# Shaping a minibinder against a plant VHS domain

The target is a VHS domain-containing protein from flowering plants (Mesangiospermae), and the sequence used may be just one domain of it.

Target sequence: MAASDLVNAATNENLKEVDWGKNIQICELVAKHHGQGKDVIKSVKKRLRSKNTNVQLFSVMLLEMLLNNCGEHIHMQIIDNRVLPLLVKIVKKKTQMPVEERIFLLLEAVQTLVGGASGKFPQYYYAYCDLMVCTLNS

Starting minibinder, 87 residues: MRRMRLSEFREFAATGDGQRFHAEAQRLVARRQSGEIDADTFSREANEIVEAMVEVIMEKLGFTEAAARLNAEFLGSPFFTPEGLAA

Backbone model:
């Protein structure tokens, strides 16, 4: 089954709530087959662009699950596929408040966990700071 | 429009209730990893943990249901790895 099919099912607009089972299955796929990480991240990025708030929200939640369960190689895929600029753009649009709030918390948590500006993945810190400046000026 | 802060989530996670819910979630993940339960069972039990956590967060932290649910689900809360929860 293609990675995009799994991601689409886990982020389906008709879901009434996050599907923890589909999320854990995707995490297991990536953990077992590190080459699948790239395809999963590309698919998540595509789903993040949806105009449907539920699809976006489920996509952020899937990203959270991947970050918690799939080790450092997922950070490289997130950075290399330019997911962070997209997350920043979504928050700056200020049109989908539940999604914006969740992305803000995600960036705060991840940049802290990876050591901020001095850590291995400072790109999270820079994305978070970009949003902090925007928030303070509002 | 008040943003919830990471410090608020971490405060709950460090309480006895937060630590208990994390342990329940870790046990559920272990049962899935061992093959004891299928994905549908994992989903149902994860939702039960989240709902119980929502009730405690509302009671103990005074959040609305929507805010409590965000807290309970943040970073896949039932499945959050404990490096940040050690006290």
């Amino acid at each position: 089954m293609a990675a995009s099919d799994l991601v689409n099912a886990a982020t389906n607009e008709n879901l009434k709530e996050v599907d923890w089972g589909k999320n854990i299955q995707i995490c297991e796929l990536v953990a077992k087959h590190h080459g699948q990480g790239k395809d999963v991240i590309k698919s998540v990025k595509k789903r993040l662009r949806s105009k449907n708030t539920n699809v976006q929200l489920f996509s952020v939640m899937l990203l959270e699950m991947l970050l918690n369960n799939c080790g450092e190689h997922i950070h490289m895929q997130i950075i290399d596929n330019r997911v962070l600029p997209l997350l920043v753009k979504i928050v700056k649009k200020k049109t989908q408040m539940p999604v914006e709030e969740r992305i803000f918390l995600l960036l705060e948590a991840v940049q802290t966990l990876v050591g901020g500006a001095s850590g291995k993945f400072p790109q999270y810190y820079y994305a978070y700071c970009d949003l902090m400046v925007c928030t303070l000026n509002s | 429009m008040r943003r919830m802060r990471l410090s608020e989530f971490r405060e709950f996670a460090a309480t006895g209730d937060g630590q208990r819910f994390h342990a329940e979630a870790q046990r559920l993940v272990a049962r899935r990893q061992s093959g004891e339960i299928d994905a549908d069972t994992f989903s149902r039990e994860a939702n039960e943990i989240v709902e119980a956590m929502v009730e405690v967060i509302m009671e103990k932290l005074g959040f609305t249901e929507a805010a409590a649910r965000l807290n309970a689900e943040f970073l896949g809360s039932p499945f959050f790895t404990p490096e940040g929860l050690a006290a």

The site is mostly helical. The target offers nonpolar surface at Trp20, Ile24, Met65 and Leu105, alongside charged and polar residues such as Asp19, Glu28, Asn68, Glu101, Arg102 and Glu108.

Nothing here is measured in a lab: structures and outcomes are both computed predictions. Each mutant is made from, and compared with, the best design so far, called the parent.

## Mutant 1: E73W/F80M

E73W/F80M is predicted to weaken binding greatly. In the parent, binder Glu73 in helix 4 forms a salt bridge with target Arg102, while binder Phe80 only grazes target Asn68. Tryptophan removes the charge and adds bulk, which may be costly, but the mutant cannot be placed reliably and neither change is isolated.

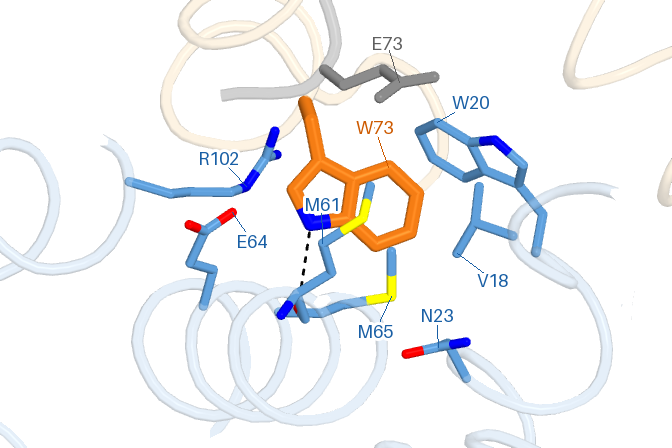
E73W near target Trp20, Met61 and Arg102, with the old side chain gray, the new one orange and target residues blue. These views use one predicted model apiece and draw its polar contacts as dashes; the discussion ignores those that don't recur across predictions.

## Mutant 2: R32Y/A46G/E73Q/P78I

R32Y/A46G/E73Q/P78I ranks higher and becomes the parent. Salt bridges give way to hydrogen bonds, from binder Tyr32 to target Glu28 and from binder Gln73 to target Arg102, so neither position appears to need a charge. Binder Gly46 and Ile78 give up their predecessors' packing against target Trp20, while binder Asn47 gains a hydrogen bond to the backbone of target Val18. The credit belongs to the set.

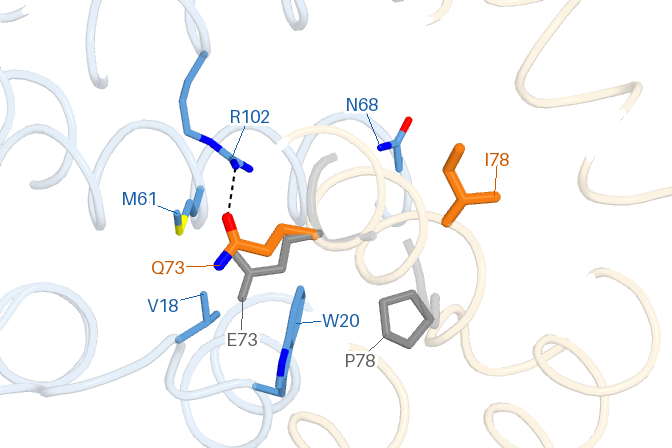
E73Q and P78I with target Val18, Trp20, Met61, Asn68 and Arg102.

## Mutant 3: Y32R/A39Y

Y32R/A39Y is predicted to be harmless but no better, so the parent stays. The binder's restored Arg32 hardly reaches target Glu28. Its new Tyr39 takes over the hydrogen bond to that residue and lies against target Gly21, Ile24 and Gln25. One tyrosine may simply stand in for the other.

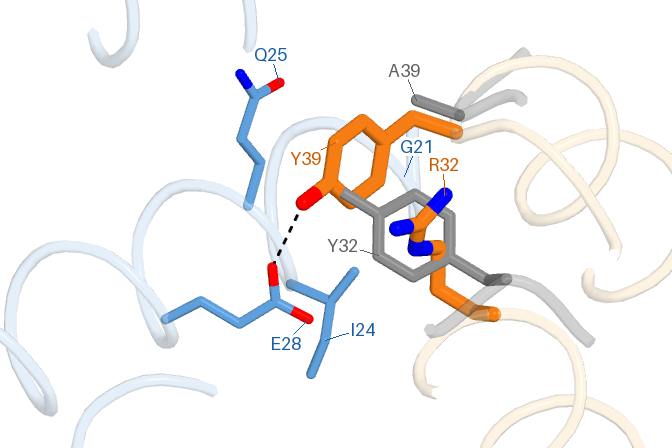
A39Y and Y32R beside target Gly21, Ile24, Gln25 and Glu28.

## Mutant 4: G76L/S77M

G76L/S77M ranks level with the parent and is not kept. Both new side chains rest on target Trp20, but binder Ser77's hydrogen bonds to target Asn68 and Asn69 disappear, as does binder Leu70's packing around target Arg102. The added nonpolar contact plausibly just offsets these losses.

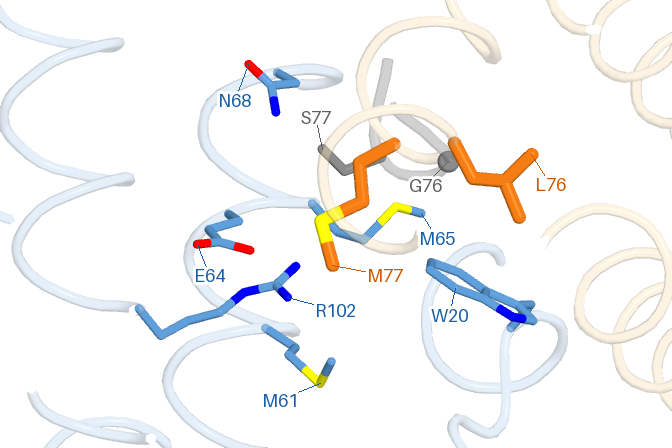
S77M and G76L among target Trp20, Met61, Glu64, Met65 and Asn68.

## Mutant 5: F42I/N47Y/S77Y/F80W

F42I/N47Y/S77Y/F80W is predicted to be very harmful. In the parent, binder Phe42, Asn47 and Phe80 all meet target Trp20, and binder Ser77 hydrogen-bonds to target Asn68. No dependable complex emerges for the mutant, so crowding by the larger rings and loss of polar partners are only possible explanations.

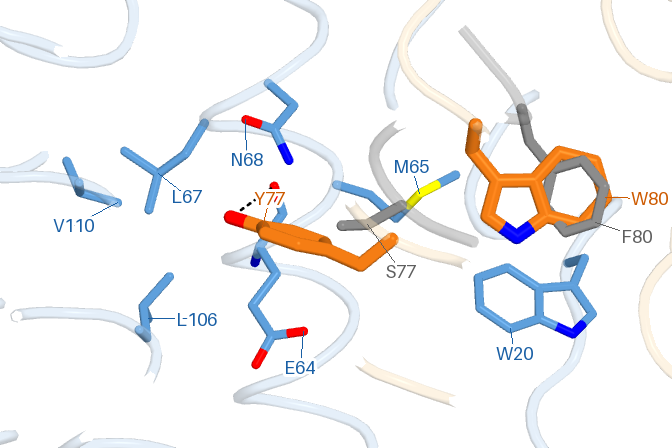
S77Y and F80W near target Trp20, Glu64, Met65 and Asn68.

## Mutant 6: S43W/L85F

With S43W/L85F, the design ranks far lower. Binder Ser43 in helix 3 normally hydrogen-bonds to target Asp19 and the backbone of target Trp20 and Gly21, a close approach that probably leaves no room for tryptophan. Binder Leu85 lies against target Cys27 and Ala31, and its replacement may also matter. The mutant's own placement is uncertain.

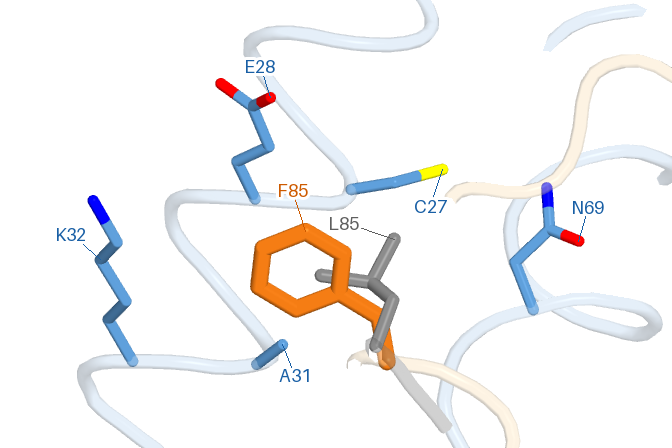
L85F with target Cys27, Glu28, Ala31, Lys32 and Asn69.

## Mutant 7: F80L/T81S

F80L/T81S is predicted to strengthen binding, and both changes are carried forward. At the end of helix 4, binder Leu80 still contacts target Trp20, and binder Ser81 keeps the hydrogen bond to target Asn69. Binder Phe74 and Ser77 gain packing against target Leu106 and Trp20, respectively. Smaller side chains may let the helix settle more snugly.

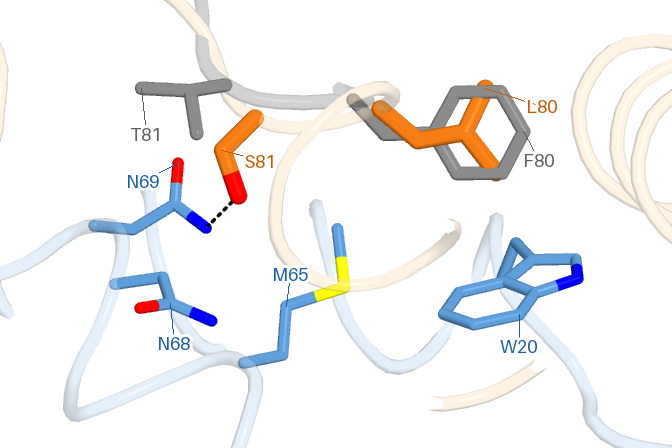
F80L and T81S beside target Trp20, Met65, Asn68 and Asn69.

## Mutant 8: E83K/A86L

E83K/A86L is predicted to be helpful and gives the next parent. In the binder's C-terminal loop, Glu83 has no lasting contact and Ala86 only brushes the surface. Their replacements engage it: Lys83 makes a backbone hydrogen bond to target Asn69, and Leu86 leans on target Asn68 and Leu113. The backbones of binder Gly84, Leu85 and Leu86 all bond to target Asn68. Leucine may anchor the tail, although the changes are not tested separately.

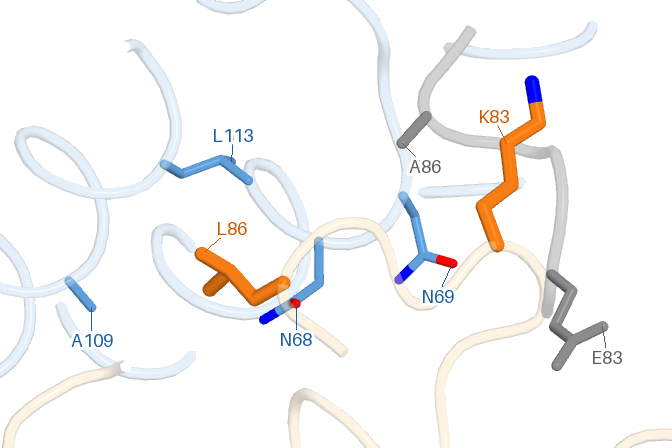
A86L and E83K near target Asn68, Asn69, Ala109 and Leu113, with the old binder laid onto the new pose.

## Mutant 9: F74W/S77T

F74W/S77T ranks lower than the parent. Binder Phe74 sits in a nonpolar patch formed by target Leu105, Leu106 and Ala109, whereas tryptophan lies against target Arg102 instead, suggesting a poor fit for the larger ring. Binder Thr77 adds contact with target Met61 and Met65, but binder Leu6 and Phe9 both lose contacts.

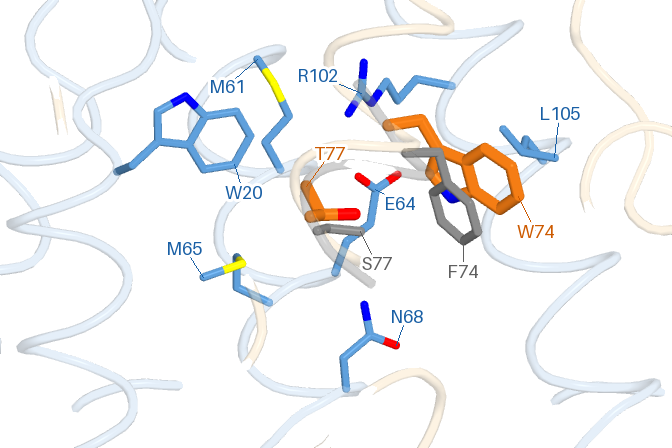
S77T and F74W among target Trp20, Met61, Asn68, Arg102 and Leu105.

## Mutant 10: Y32F/S43Y/Q73H/L86Q

Y32F/S43Y/Q73H/L86Q is predicted to weaken binding sharply. It removes the hydroxyl facing target Glu28, alters the partner of target Arg102 and puts a polar group where leucine meets target Leu113. As in mutant 6, an aromatic residue replaces binder Ser43 and no trustworthy pose results, which hints at a shared cause.

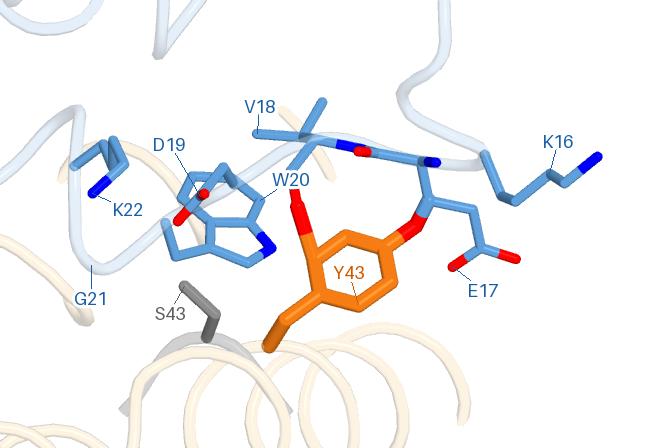
S43Y beside the target stretch from Lys16 to Lys22.

## Mutant 11: R3N/L80F

R3N/L80F ranks much lower. Binder Arg3, in the N-terminal loop, forms a salt bridge with target Glu101 and stretches along target Phe104 and Leu105. The shorter asparagine reaches only the glutamate, and binder Arg5 and Leu6 lose their hold on target Glu108. Binder Phe80 still touches target Trp20, so the contacts leave its role unexplained.

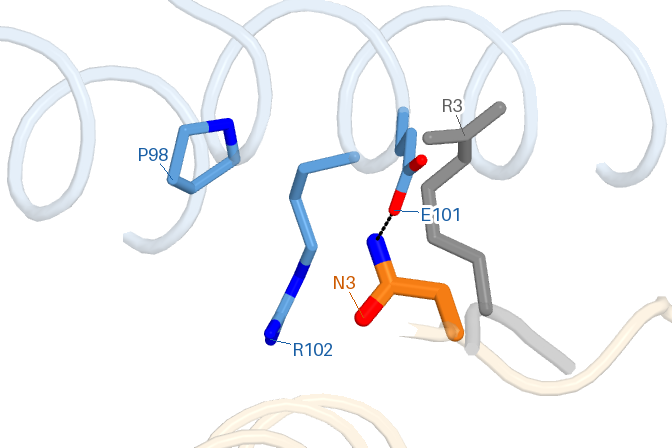
R3N near target Pro98, Glu101 and Arg102, with the old binder overlaid on the new pose.

## Mutant 12: R3E/Y32F

R3E/Y32F is predicted to be harmful. Binder Glu3 cannot form a salt bridge with the likewise acidic target Glu101, and binder Phe32 keeps contact with target Ile24 but loses target Glu28. Despite the charge reversal, the drop is smaller than for mutant 11, suggesting that L80F contributes there.

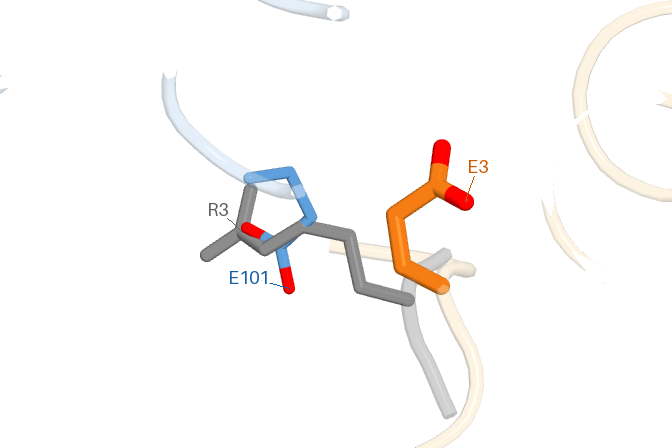
R3E beside target Glu101, with the old binder superimposed on the new pose.

## Mutant 13: L6I/N47Q/L70I/P82N

For L6I/N47Q/L70I/P82N, the prediction is weaker binding. Binder Gln47 retains the hydrogen bond to target Trp20 but loses those to target Glu17 and Val18. Binder Ile6 no longer reaches target Thr112 and Leu113, and binder Ile70 leaves target Leu105. Binder Asn82 trades packing against target Ile24 for a backbone bond to target Asn69. Length and branching seem to matter even between similar residues.

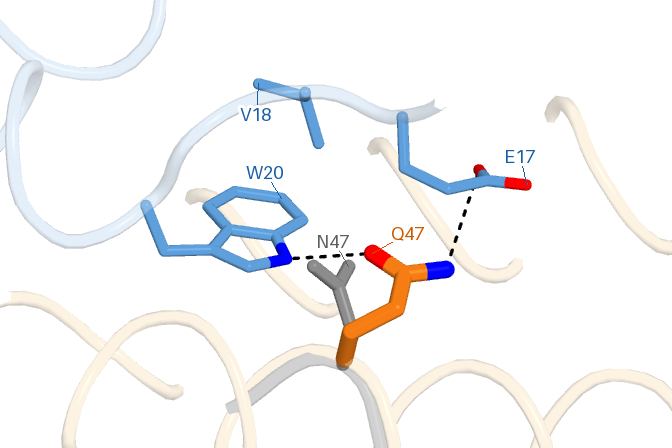
N47Q with target Glu17, Val18 and Trp20.

## Mutant 14: R3Y/L80Q

R3Y/L80Q ranks far below the parent. The binder shifts on the target, and its Tyr3 lies against target Pro98 and Glu101 without a salt bridge. Binder Gln80 brings a polar amide to target Trp20 and Met65, where leucine is presumably better suited. Either change could drive the shift.

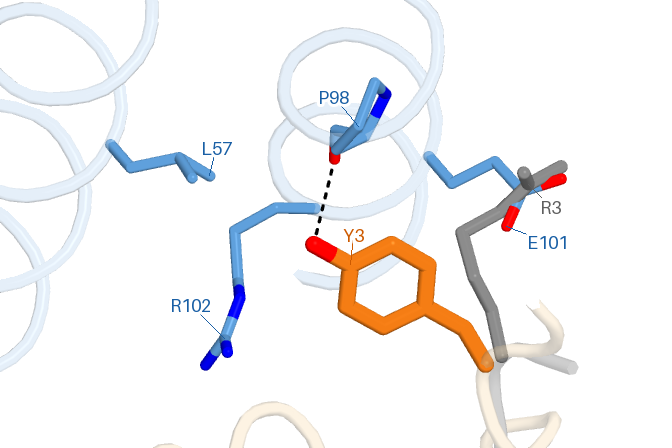
R3Y near target Leu57, Pro98, Glu101 and Arg102, with the old binder laid onto the new pose.

## Mutant 15: S43F/Q73I/K83R/L85Y

S43F/Q73I/K83R/L85Y is predicted to be severely harmful. Isoleucine cannot reproduce binder Gln73's side-chain hydrogen bond to target Arg102, and the tail becomes bulkier beside target Asn68 and Asn69. A ring again replaces binder Ser43, making it a likely suspect, but there is no reliable complex to inspect.

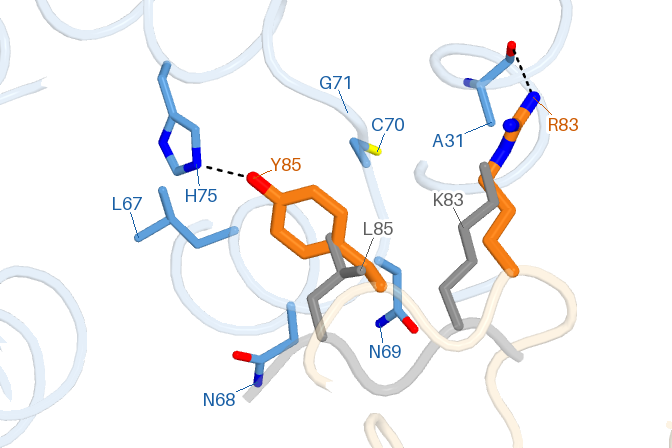
L85Y and K83R among target Ala31, Asn68, Asn69 and His75.

## Mutant 16: L6V/G76M

L6V/G76M leaves predicted binding about unchanged, and the parent is retained. Binder Val6 loses the backbone hydrogen bond to target Glu108 but keeps leucine's packing against target Ala109, Thr112 and Leu113. Binder Met76 gains contact with target Trp20 as binder Ser77 loses it, apparently an even exchange.

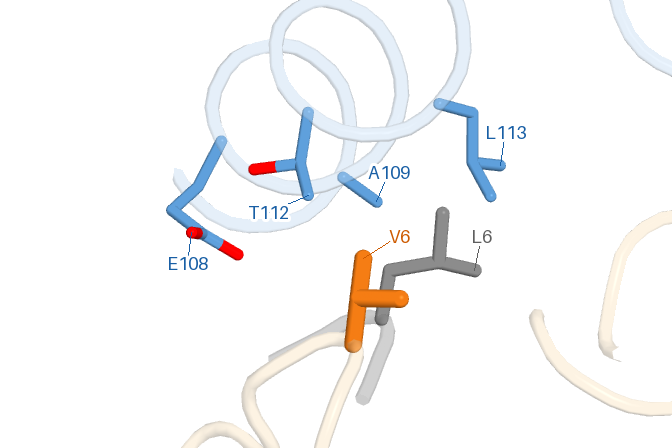
L6V beside target Glu108, Ala109, Thr112 and Leu113.

## The resulting design

The best design is mutant 8, which carries R32Y/A46G/E73Q/P78I/F80L/T81S/E83K/A86L. It ranks far higher than the start, and its interface is predicted with confidence.

Final sequence: MRRMRLSEFREFAATGDGQRFHAEAQRLVARYQSGEIDADTFSREGNEIVEAMVEVIMEKLGFTEAAARLNAQFLGSIFLSPKGLLA

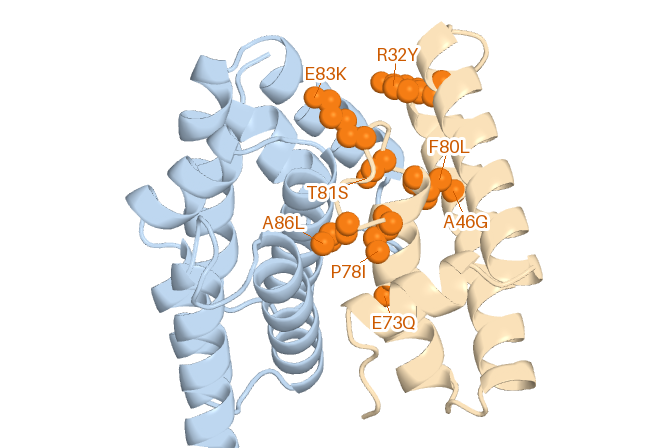
The whole final complex, with the target pale blue, the binder pale orange and side chains that differ from the start as orange spheres.

## What this target wants

Every mutant combines changes, so preferences at single positions are inferences. Around target Trp20, the predictions favor nonpolar cover from binder Phe42, Val50 and Leu80, with compact hydrogen-bonding side chains at binder Ser43 and Asn47. Along the target helix from Glu101 to Leu113, they favor a long, positive Arg3 and nonpolar Leu6, Leu70 and Phe74 on the binder, with valine apparently tolerated at position 6.

Neutral hydrogen-bond partners, binder Tyr32 and Gln73, appear sufficient for target Glu28 and Arg102. At target Asn68 and Asn69, the predictions favor the binder's small Ser77 and Ser81 and a tail that bonds through its backbone, carrying Lys83 and a nonpolar Leu86.

The predictions argue against aromatic residues at binder position 43, tryptophan at 74, phenylalanine or glutamine at 80, and replacing Arg3. Extra bulk at binder positions 39 or 76 brings no predicted gain in the combinations tried, where new contacts arrive alongside the loss of existing ones.